Mutating a minibinder against a Thermoactinomyces ATPase

The target was an AAA family ATPase from Thermoactinomyces, or possibly one domain of it. Its site ran along a helix near the C-terminus, where hydrophobic side chains mixed with polar ones, and extended to the end of a neighbouring helix and the protein's N-terminus.

Target sequence: MEMRIALTGKAGAGKDSVADLLVENCGFERLAFADALKEFDRQIFGESKVKNRRRLQELGQLCRKFDEEVWIKHLDKKLEQAGERVVITDLRQMNEYEFCKRKGFVIVKVHADDDVRLERLKARGDNFQPEDLRHETELAVDDIPYDQLIDNNGDYEALVVQVLMLINSYANKLNSWRLP

Starting binder, two helices and 63 residues: NIIKEMIELVETALKFARRNYPKLKKKADKNPNEKIIRRIKQIEQLIKDLKKRLEKLEKEEKQ

Folding the sequences together gives this model.
């Protein structure tokens, strides 16, 4: 049975932790729109131990000026060969949302307060700055519609419960189609 | 077969809950508080409900 989940939310909200739980406990395969971008960035500029958030954002945006769907097309090729359970971890733009809806994804927003997100990004060595909160790609996330919300301001145990409820609600969605 | 698909989803949720429950229970037993106890009861109730749903679906599959 196909389970297709697309995660949206701002940097540091905990999307990767949700994906880890899905991969480890539910046999999901992880995909990201940024996978191809990160690979090309590495090929162009070489390996880096420090994430260059600004360069990735600018390179991604520049390529989209030539083809707005360039990163979607790369993910779509990987999706064609993916298994039945897929989690996309970085839905951030309306055309990505529209693609995910066309491909049968349930859209899940992972939320955490700004101070929590900045602390988490700092702790993992990300050079995310407070002014990056106003960057176009971060602000665009606020406009993305979602089917489900995960509130990740609490501890790990609270997150585990919410991911479990997400899986349960997905199963109930199929059930509700048969019980009008 | 939609019944088999529903069984697979319920089994996925049940396996998830059973895999994570012992760790959560152990932590709750060491340092109990109202929030942790509530979470544990929530998971325990969900496991019971998932077991009942699985049994019902398995009976329906045989019919």
């Amino acid at each position: 049975m196909e389970m297709r989940i697309a995660l949206t939310g701002k940097a540091g909200a905990g999307k990767d932790s949700v994906a880890d739980l899905l991969v480890e406990n539910c046999g999901f395969e992880r995909l990201a729109f940024a996978d191809a971008l990160k690979e090309f960035d590495r090929q162009i500029f070489g390996e880096s131990k420090v994430k260059n958030r600004r360069r990735l954002q600018e390179l991604g945006q520049l390529c989209r000026k030539f083809d707005e769907e360039v990163w979607i097309k790369h993910l779509d090729k990987k999706l064609e060969q993916a298994g039945e359970r897929v989690v996309i971890t970085d839905l951030r733009q309306m055309n990505e949302y529209e693609f995910c809806k066309r491909k049968g994804f349930v859209i899940v927003k992972v939320h955490a307060d700004d101070d929590v997100r900045l602390e988490r990004l700092k702790a993992r060595g990300d050079n995310f700055q407070p002014e990056d909160l106003r960057h176009e790609t971060e602000l665009a996330v606020d406009d993305i519609p979602y089917d489900q919300l995960i509130d990740n301001n609490g501890d790990y145990e609270a997150l585990v419960v919410q991911v479990l409820m997400l899986i349960n609600s997905y199963a109930n969605k199929l059930n509700s189609w048969r019980l009008p | 077969n939609i019944i088999k698909e529903m069984i697979e989803l319920v089994e996925t949720a049940l396996k998830f809950a059973r895999r994570n429950y012992p760790k959560l229970k152990k932590k709750a037993d060491k340092n109990p508080n109202e929030k942790i106890i509530r979470r544990i009861k929530q998971i325990e109730q969900l496991i019971k409900d998932l077991k009942k749903r699985l049994e019902k679906l398995e009976k329906e599959e045989k019919q």

All structures and effects described here were computational predictions, not measurements. Each variant mutated the working design, the best binder so far, and was compared with it.

With Ile2 to Val, Arg19 to Tyr and Leu46 to Met, predicted affinity stayed about level. On the binder's first helix, Tyr19 rested against the target's Asn25, where arginine had hydrogen bonded to the backbone of target Glu24, and Val2 grazed target Leu174. On the second helix, Met46 covered the target's Leu164 and Met165 much as leucine had, a plausible exchange between flexible hydrophobic side chains. The starting binder remained the working design.

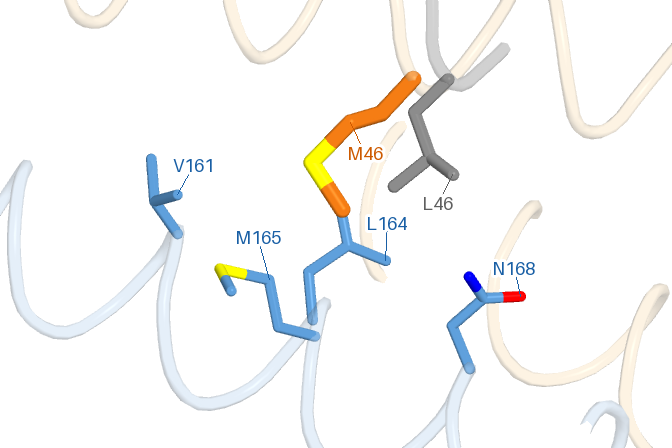
Leu46 to Met, with the old side chain in gray, the new one in orange and the target's Val161, Leu164, Met165 and Asn168 in blue. The close-ups each come from a single predicted structure, whose polar contacts are dashed; the discussion ignores those that don't recur across predictions.

The variant with Lys25 to Ile and Arg39 to Phe was expected to bind more weakly. Lys25 had made no lasting target contact, while Arg39, on the second helix, had formed a salt bridge with the target's Asp155. Phenylalanine could not supply that charge, but without a reliably placed complex, the cause stayed open.

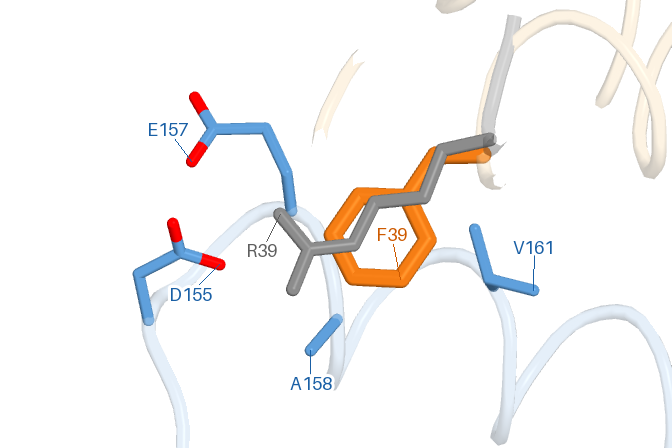
Arg39 to Phe beside the target's Asp155, Glu157, Ala158 and Val161.

Taken together, Glu5 to Tyr, Ala17 to Ser and Leu50 to Tyr gave a binder predicted to hold far less tightly. Glu5 had leaned on the target's Met1, Ala17 on its Leu164, and Leu50 had brushed its Asn168. The new pose was uncertain, though a polar serine beside leucine and two bulky rings were all possible burdens.

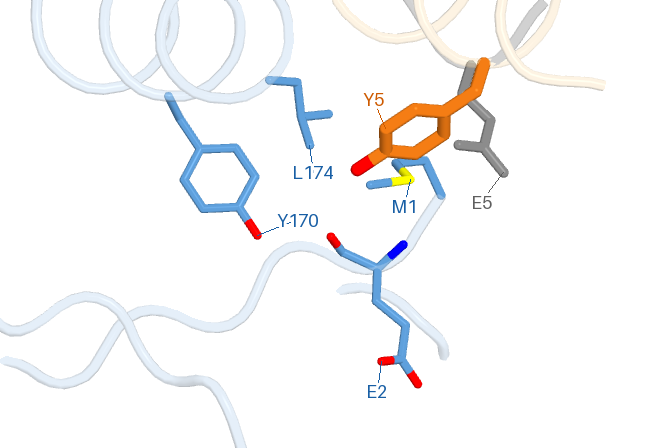
Glu5 to Tyr, overlaid on the earlier pose, near the target's Met1, Tyr170 and Leu174.

Glu5 to Leu, Phe16 to Tyr and Leu50 to Phe likely made a much looser binder. Phe16, midway along the first helix, had nestled among the target's Asn25, Cys26, Val160, Val163 and Leu164. A hydroxyl may have fitted poorly in that largely hydrophobic hollow, although no dependable pose emerged to check.

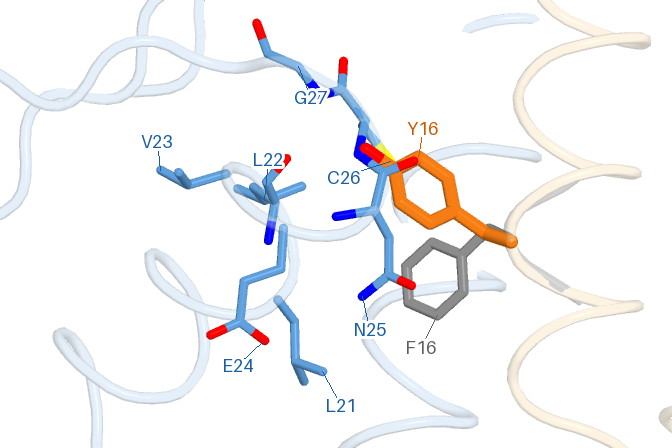
Phe16 to Tyr, overlaid on the earlier pose, near the target's Glu24, Asn25 and Cys26.

After Arg39 to Glu, Gln42 to Ala and Leu46 to His, computed affinity fell sharply. Gln42 had only skimmed the target's Val161. The other mutations put a negative charge where arginine had paired with target Asp155, and a polar ring where leucine had met target Leu164 and Met165. Either could have hurt, but the complex was too uncertain to tell.

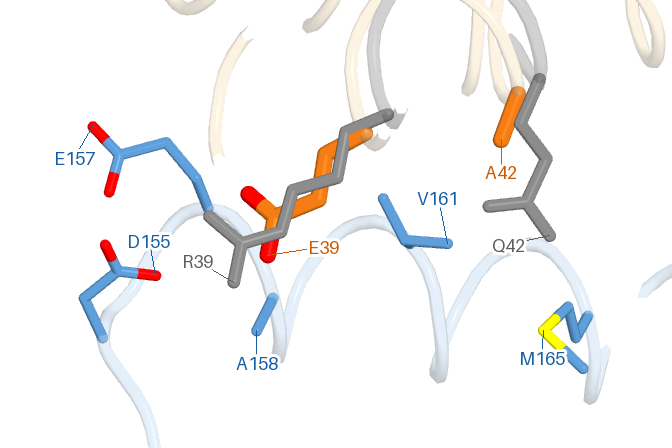
Arg39 to Glu and Gln42 to Ala near the target's Asp155, Glu157, Val161 and Met165.

The variant carrying Thr12 to Ile, Asn20 to Thr and Ile43 to Val was predicted to bind far more strongly. Ile12 still lay against the target's Cys26 and Arg85, without threonine's hydrogen bond to the latter. Thr20 kept contact with target Val160 but gave up a hydrogen bond to Asn25, and Val43 shifted from the target's Val161 to Leu164. Closer hydrophobic packing seemingly outweighed the lost bonds, though no single mutation could be credited. This became the working design.

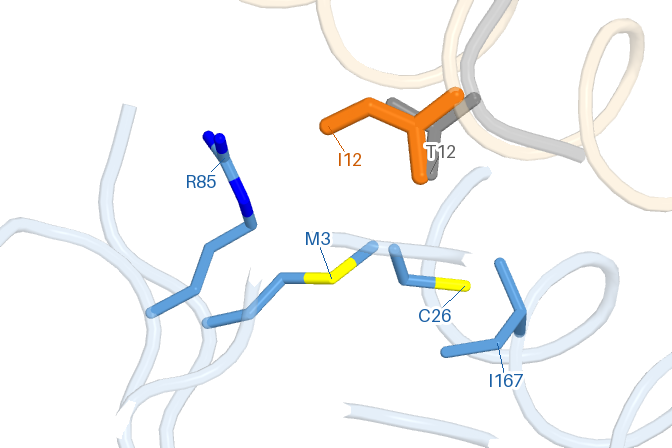
Thr12 to Ile among the target's Met3, Cys26, Arg85 and Ile167.

Combined, Leu9 to Lys, Phe16 to Ile and Arg39 to Phe left a binder expected to grip much less tightly. Leu9 had sat among the target's Met1, Met3, Tyr170, Ala171 and Leu174, awkward surroundings for a charge, and isoleucine may have underfilled the hollow around Phe16. Both ideas remained guesses, since the binder could not be placed with confidence.

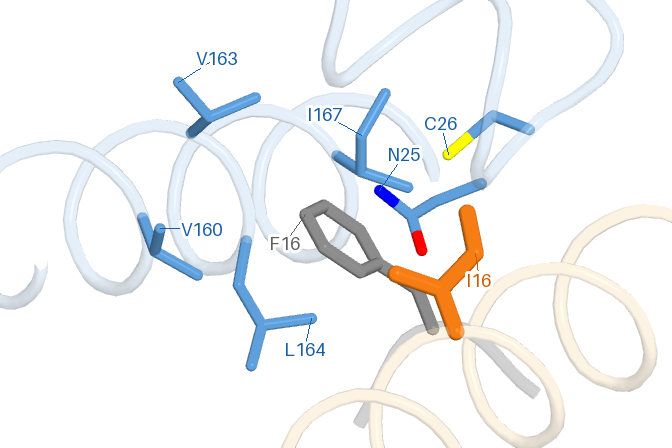
Phe16 to Ile, overlaid on the earlier pose, among the target's Cys26, Val160, Val163, Leu164 and Ile167.

Ile2 to Lys, Leu24 to Asp and Arg39 to Phe probably loosened binding greatly, and the modelled pose was unreliable. Ile2 had made no regular contact, but the binder's Leu24 had rested on the target's Glu157. Aspartate there may have been repelled, just as Arg39's positive charge was removed from the same acidic patch.

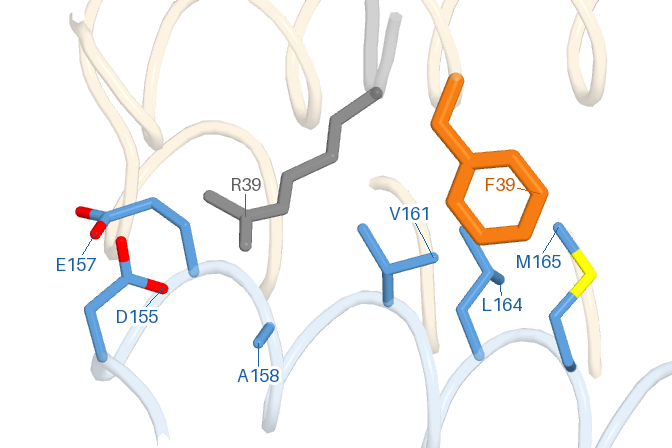
Arg39 to Phe, overlaid on the earlier pose, near the target's Asp155, Glu157 and Val161.

With Leu9 to Trp, Gln42 to Tyr and Val43 to Tyr, predicted affinity dropped steeply. The original side chains had faced the target's Met1 region, Val161 and Leu164, respectively. Large rings at all of these positions may have crowded the interface, although there was no trustworthy pose to show it.

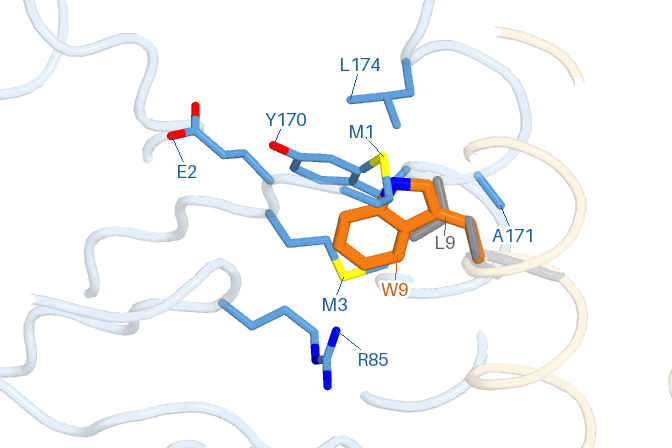
Leu9 to Trp, overlaid on the earlier pose, near the target's Met1, Met3, Tyr170 and Leu174.

The Glu8 to Asp and Ala17 to Gly variant was computed to bind more weakly. Glu8 had reached the target's Met1 backbone for a hydrogen bond and its Arg85 for a salt bridge, and the shorter aspartate held neither. Gly17 hardly reached target Leu164, which alanine's methyl had covered. Glycine also tends to destabilize helices, so either shortening could have contributed.

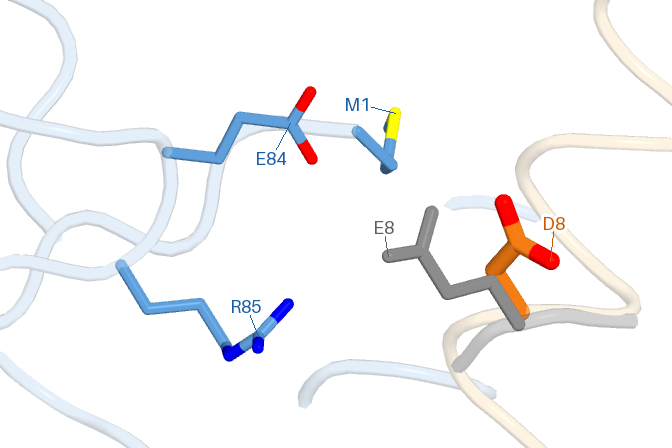
Glu8 to Asp near the target's Met1, Glu84 and Arg85.

As a pair, Glu5 to Gln and Leu46 to Tyr were predicted to make binding much less tight. Both new residues kept their predecessors' partners, the target's Met1 for Gln5 and its Leu164, Met165 and Asn168 for Tyr46. The binder's Arg19 slipped off target Asn25, but the contacts did little to explain so large a loss.

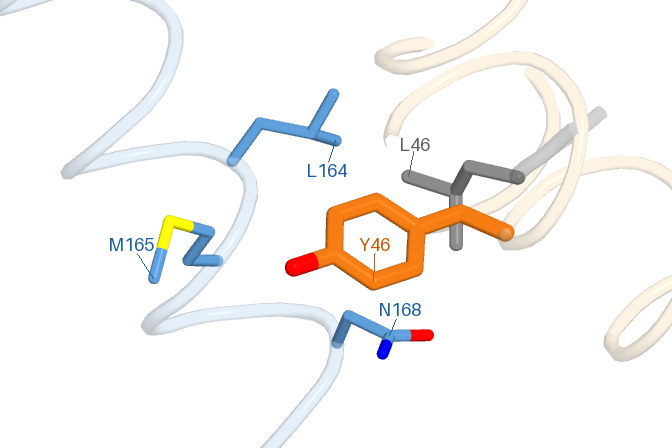
Leu46 to Tyr against the target's Leu164, Met165 and Asn168.

Glu5 to Tyr, Ile12 to Lys and Arg39 to Tyr likely produced a looser binder. Tyr5 gained a hydrogen bond to the target's Met3 backbone, but Lys12 left target Arg85, perhaps repelled by its like charge, and Tyr39 lacked the salt bridge to Asp155. The binder's Leu9, Phe16 and Arg19 also lost contacts, suggesting that the first helix had shifted.

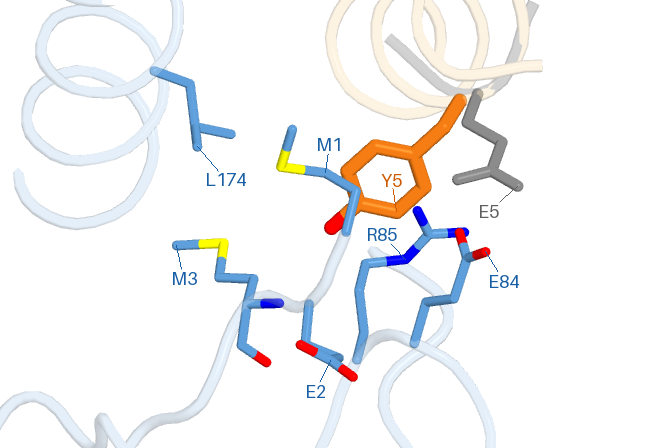
Glu5 to Tyr, with the old binder overlaid on the new pose, near the target's Met1, Met3, Glu84 and Arg85.

With Leu9 to Thr and Arg39 to Phe, predicted affinity rose. The smaller Thr9 retained only the target's Met1 and Ala171, while the binder's Met6 picked up target Arg178. Phe39 lay across the target's Glu157, Ala158 and Val161, as arginine had, without the salt bridge. That bridge was evidently dispensable here, so earlier losses involving Phe39 may have come from the accompanying mutations. Both changes entered the working design.

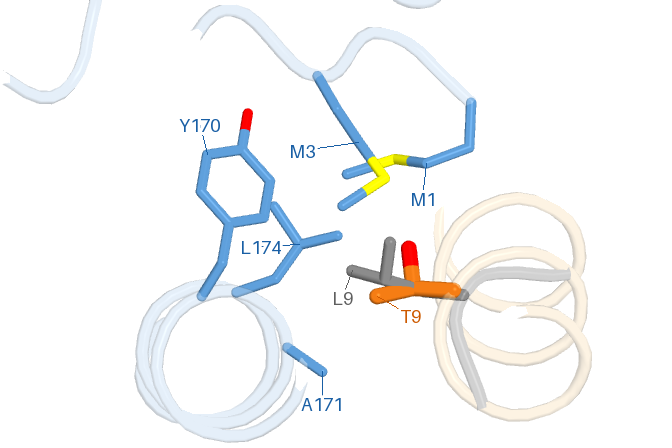
Leu9 to Thr near the target's Met1, Met3, Tyr170, Ala171 and Leu174.

The variant with Ile36 to Val, Arg53 to Lys and Glu55 to Lys was expected to show weaker binding. Lys53 preserved arginine's hydrogen bond to the target's Asn172, and position 55 stayed clear of the target. Val36 lost isoleucine's contact with target Glu157, a possible cause, though not an isolated one.

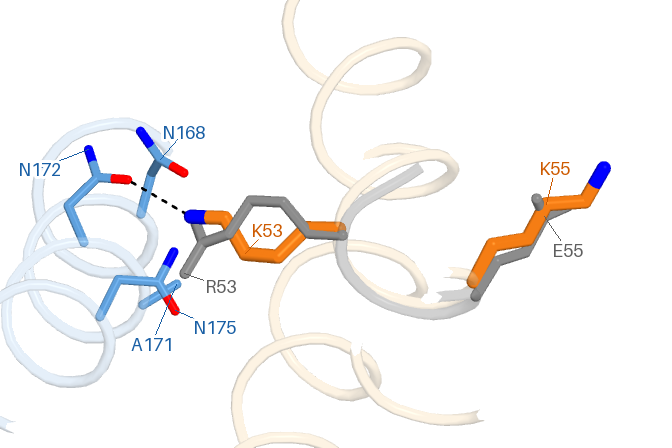
Arg53 to Lys and Glu55 to Lys, with the target's Asn168, Asn172 and Asn175.

Together, Phe16 to Ile and Leu46 to Phe gave a binder modelled as holding far less tightly, with no convincing pose. Both original residues had pressed on the target's Leu164, from different binder helices. The replacements were hydrophobic too, which suggested that shape mattered here as well as greasiness.

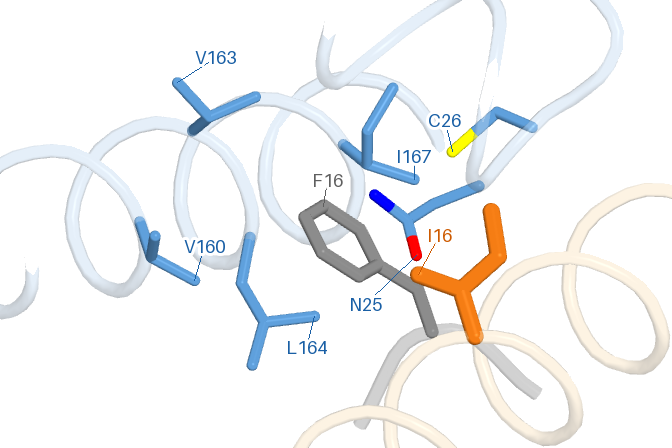
Phe16 to Ile, overlaid on the earlier pose, among the target's Asn25, Cys26, Val163, Leu164 and Ile167.

Ala13 to Ile, Asn33 to Thr and Phe39 to Tyr likely made a tighter binder. Ala13 had scarcely reached the target's long helix, whereas isoleucine settled against its Ile167 and Asn168, plausibly filling spare room. Tyr39 kept phenylalanine's partners, and position 33, in the binder's loop, remained away from the target. Although Glu8 lost its hydrogen bond to target Met1 and Thr9 left target Ala171, all three mutations joined the working design.

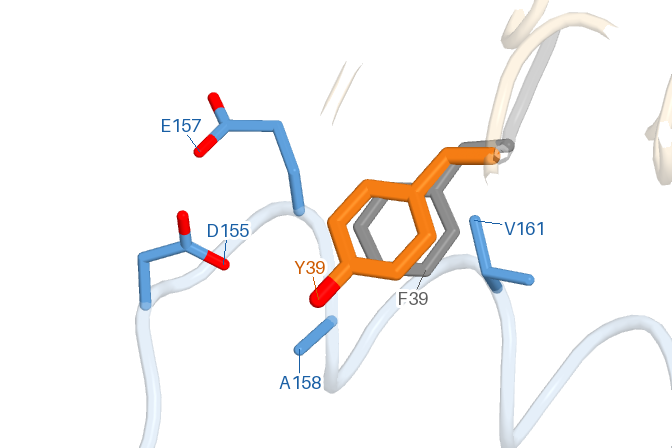
Phe39 to Tyr beside the target's Asp155, Glu157, Ala158 and Val161.

After Ile2 to Val, Lys27 to Ile and Glu60 to Gln, computed affinity barely moved. Val2 still met the target's Arg178, and Gln60 dropped a faint contact with its Leu179. Ile27 touched target Glu157 without lysine's salt bridge, while the binder's Lys35 formed one with target Asp155, perhaps compensating. The working design stood.

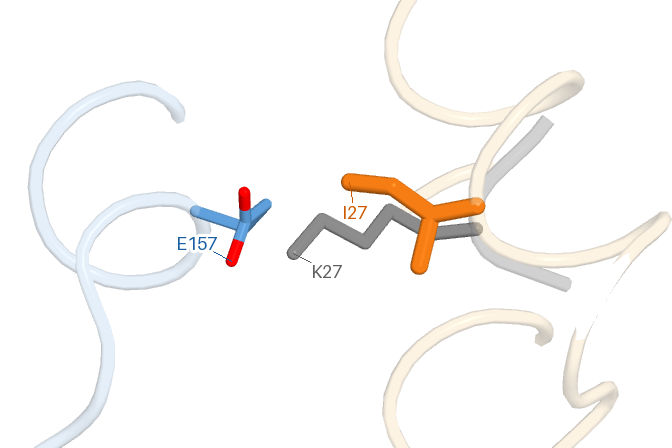
Lys27 to Ile beside the target's Glu157.

The Ile2 to Tyr and Ile12 to Met variant was predicted to bind on par with the working design. Tyr2 traded contact with the target's Arg178 for glancing ones with Met1, Leu174 and Asn175. Met12 stayed on target Cys26 and also reached Ile167, consistent with that spot accepting different hydrophobic shapes. Neither mutation was kept.

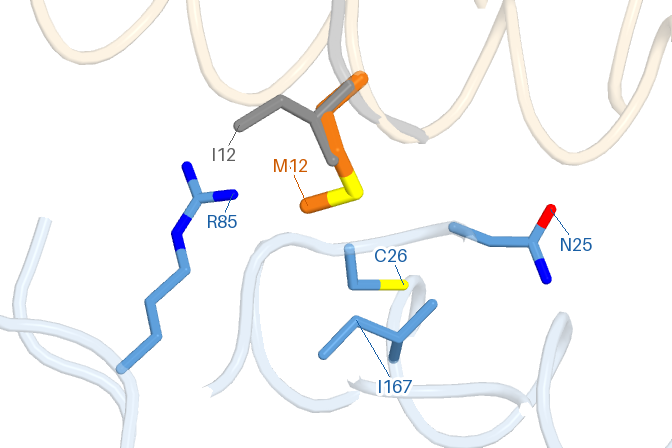
Ile12 to Met among the target's Asn25, Cys26, Arg85 and Ile167.

The best design overall therefore carried Thr9, Ile12, Ile13, Thr20, Thr33, Tyr39 and Val43. It had a confidently modelled interface and was predicted to bind far better than the starting binder.

Final sequence: NIIKEMIETVEIILKFARRTYPKLKKKADKNPTEKIIRYIKQVEQLIKDLKKRLEKLEKEEKQ

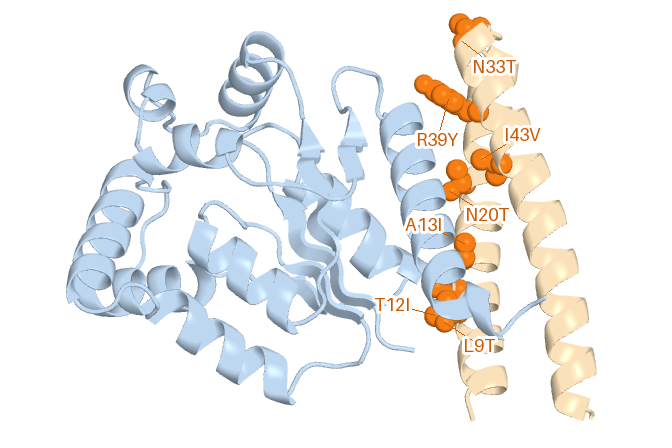
The final complex, with the target in pale blue, the binder in pale orange and side chains that differ from the start as orange spheres.

The predictions favored a well-fitted hydrophobic centre against this target. On the binder's first helix, that meant phenylalanine at 16 between the target's Cys26 and long helix, isoleucine or methionine at 12, isoleucine at 13 against target Ile167, alanine at 17 against target Leu164, and threonine at 20 against target Val160. On the second, it meant valine at 43 and leucine, or possibly methionine, at 46, both on target Leu164. Toward the edges, the favored design placed an aromatic ring at 39 over target Val161, Ile36 against target Glu157, and Arg53 within hydrogen bonding reach of the target's Asn168 and Asn172. Position 2 was forgiving, and individual salt bridges appeared replaceable.

The predictions disfavored replacing Phe16 or Ala17, rings at 9, 43, 46 or 50, lysine at 9 or 12, and new acidic side chains facing the target's Asp155 and Glu157. Because mutations always came in groups, those cautions applied most firmly to the combinations tried.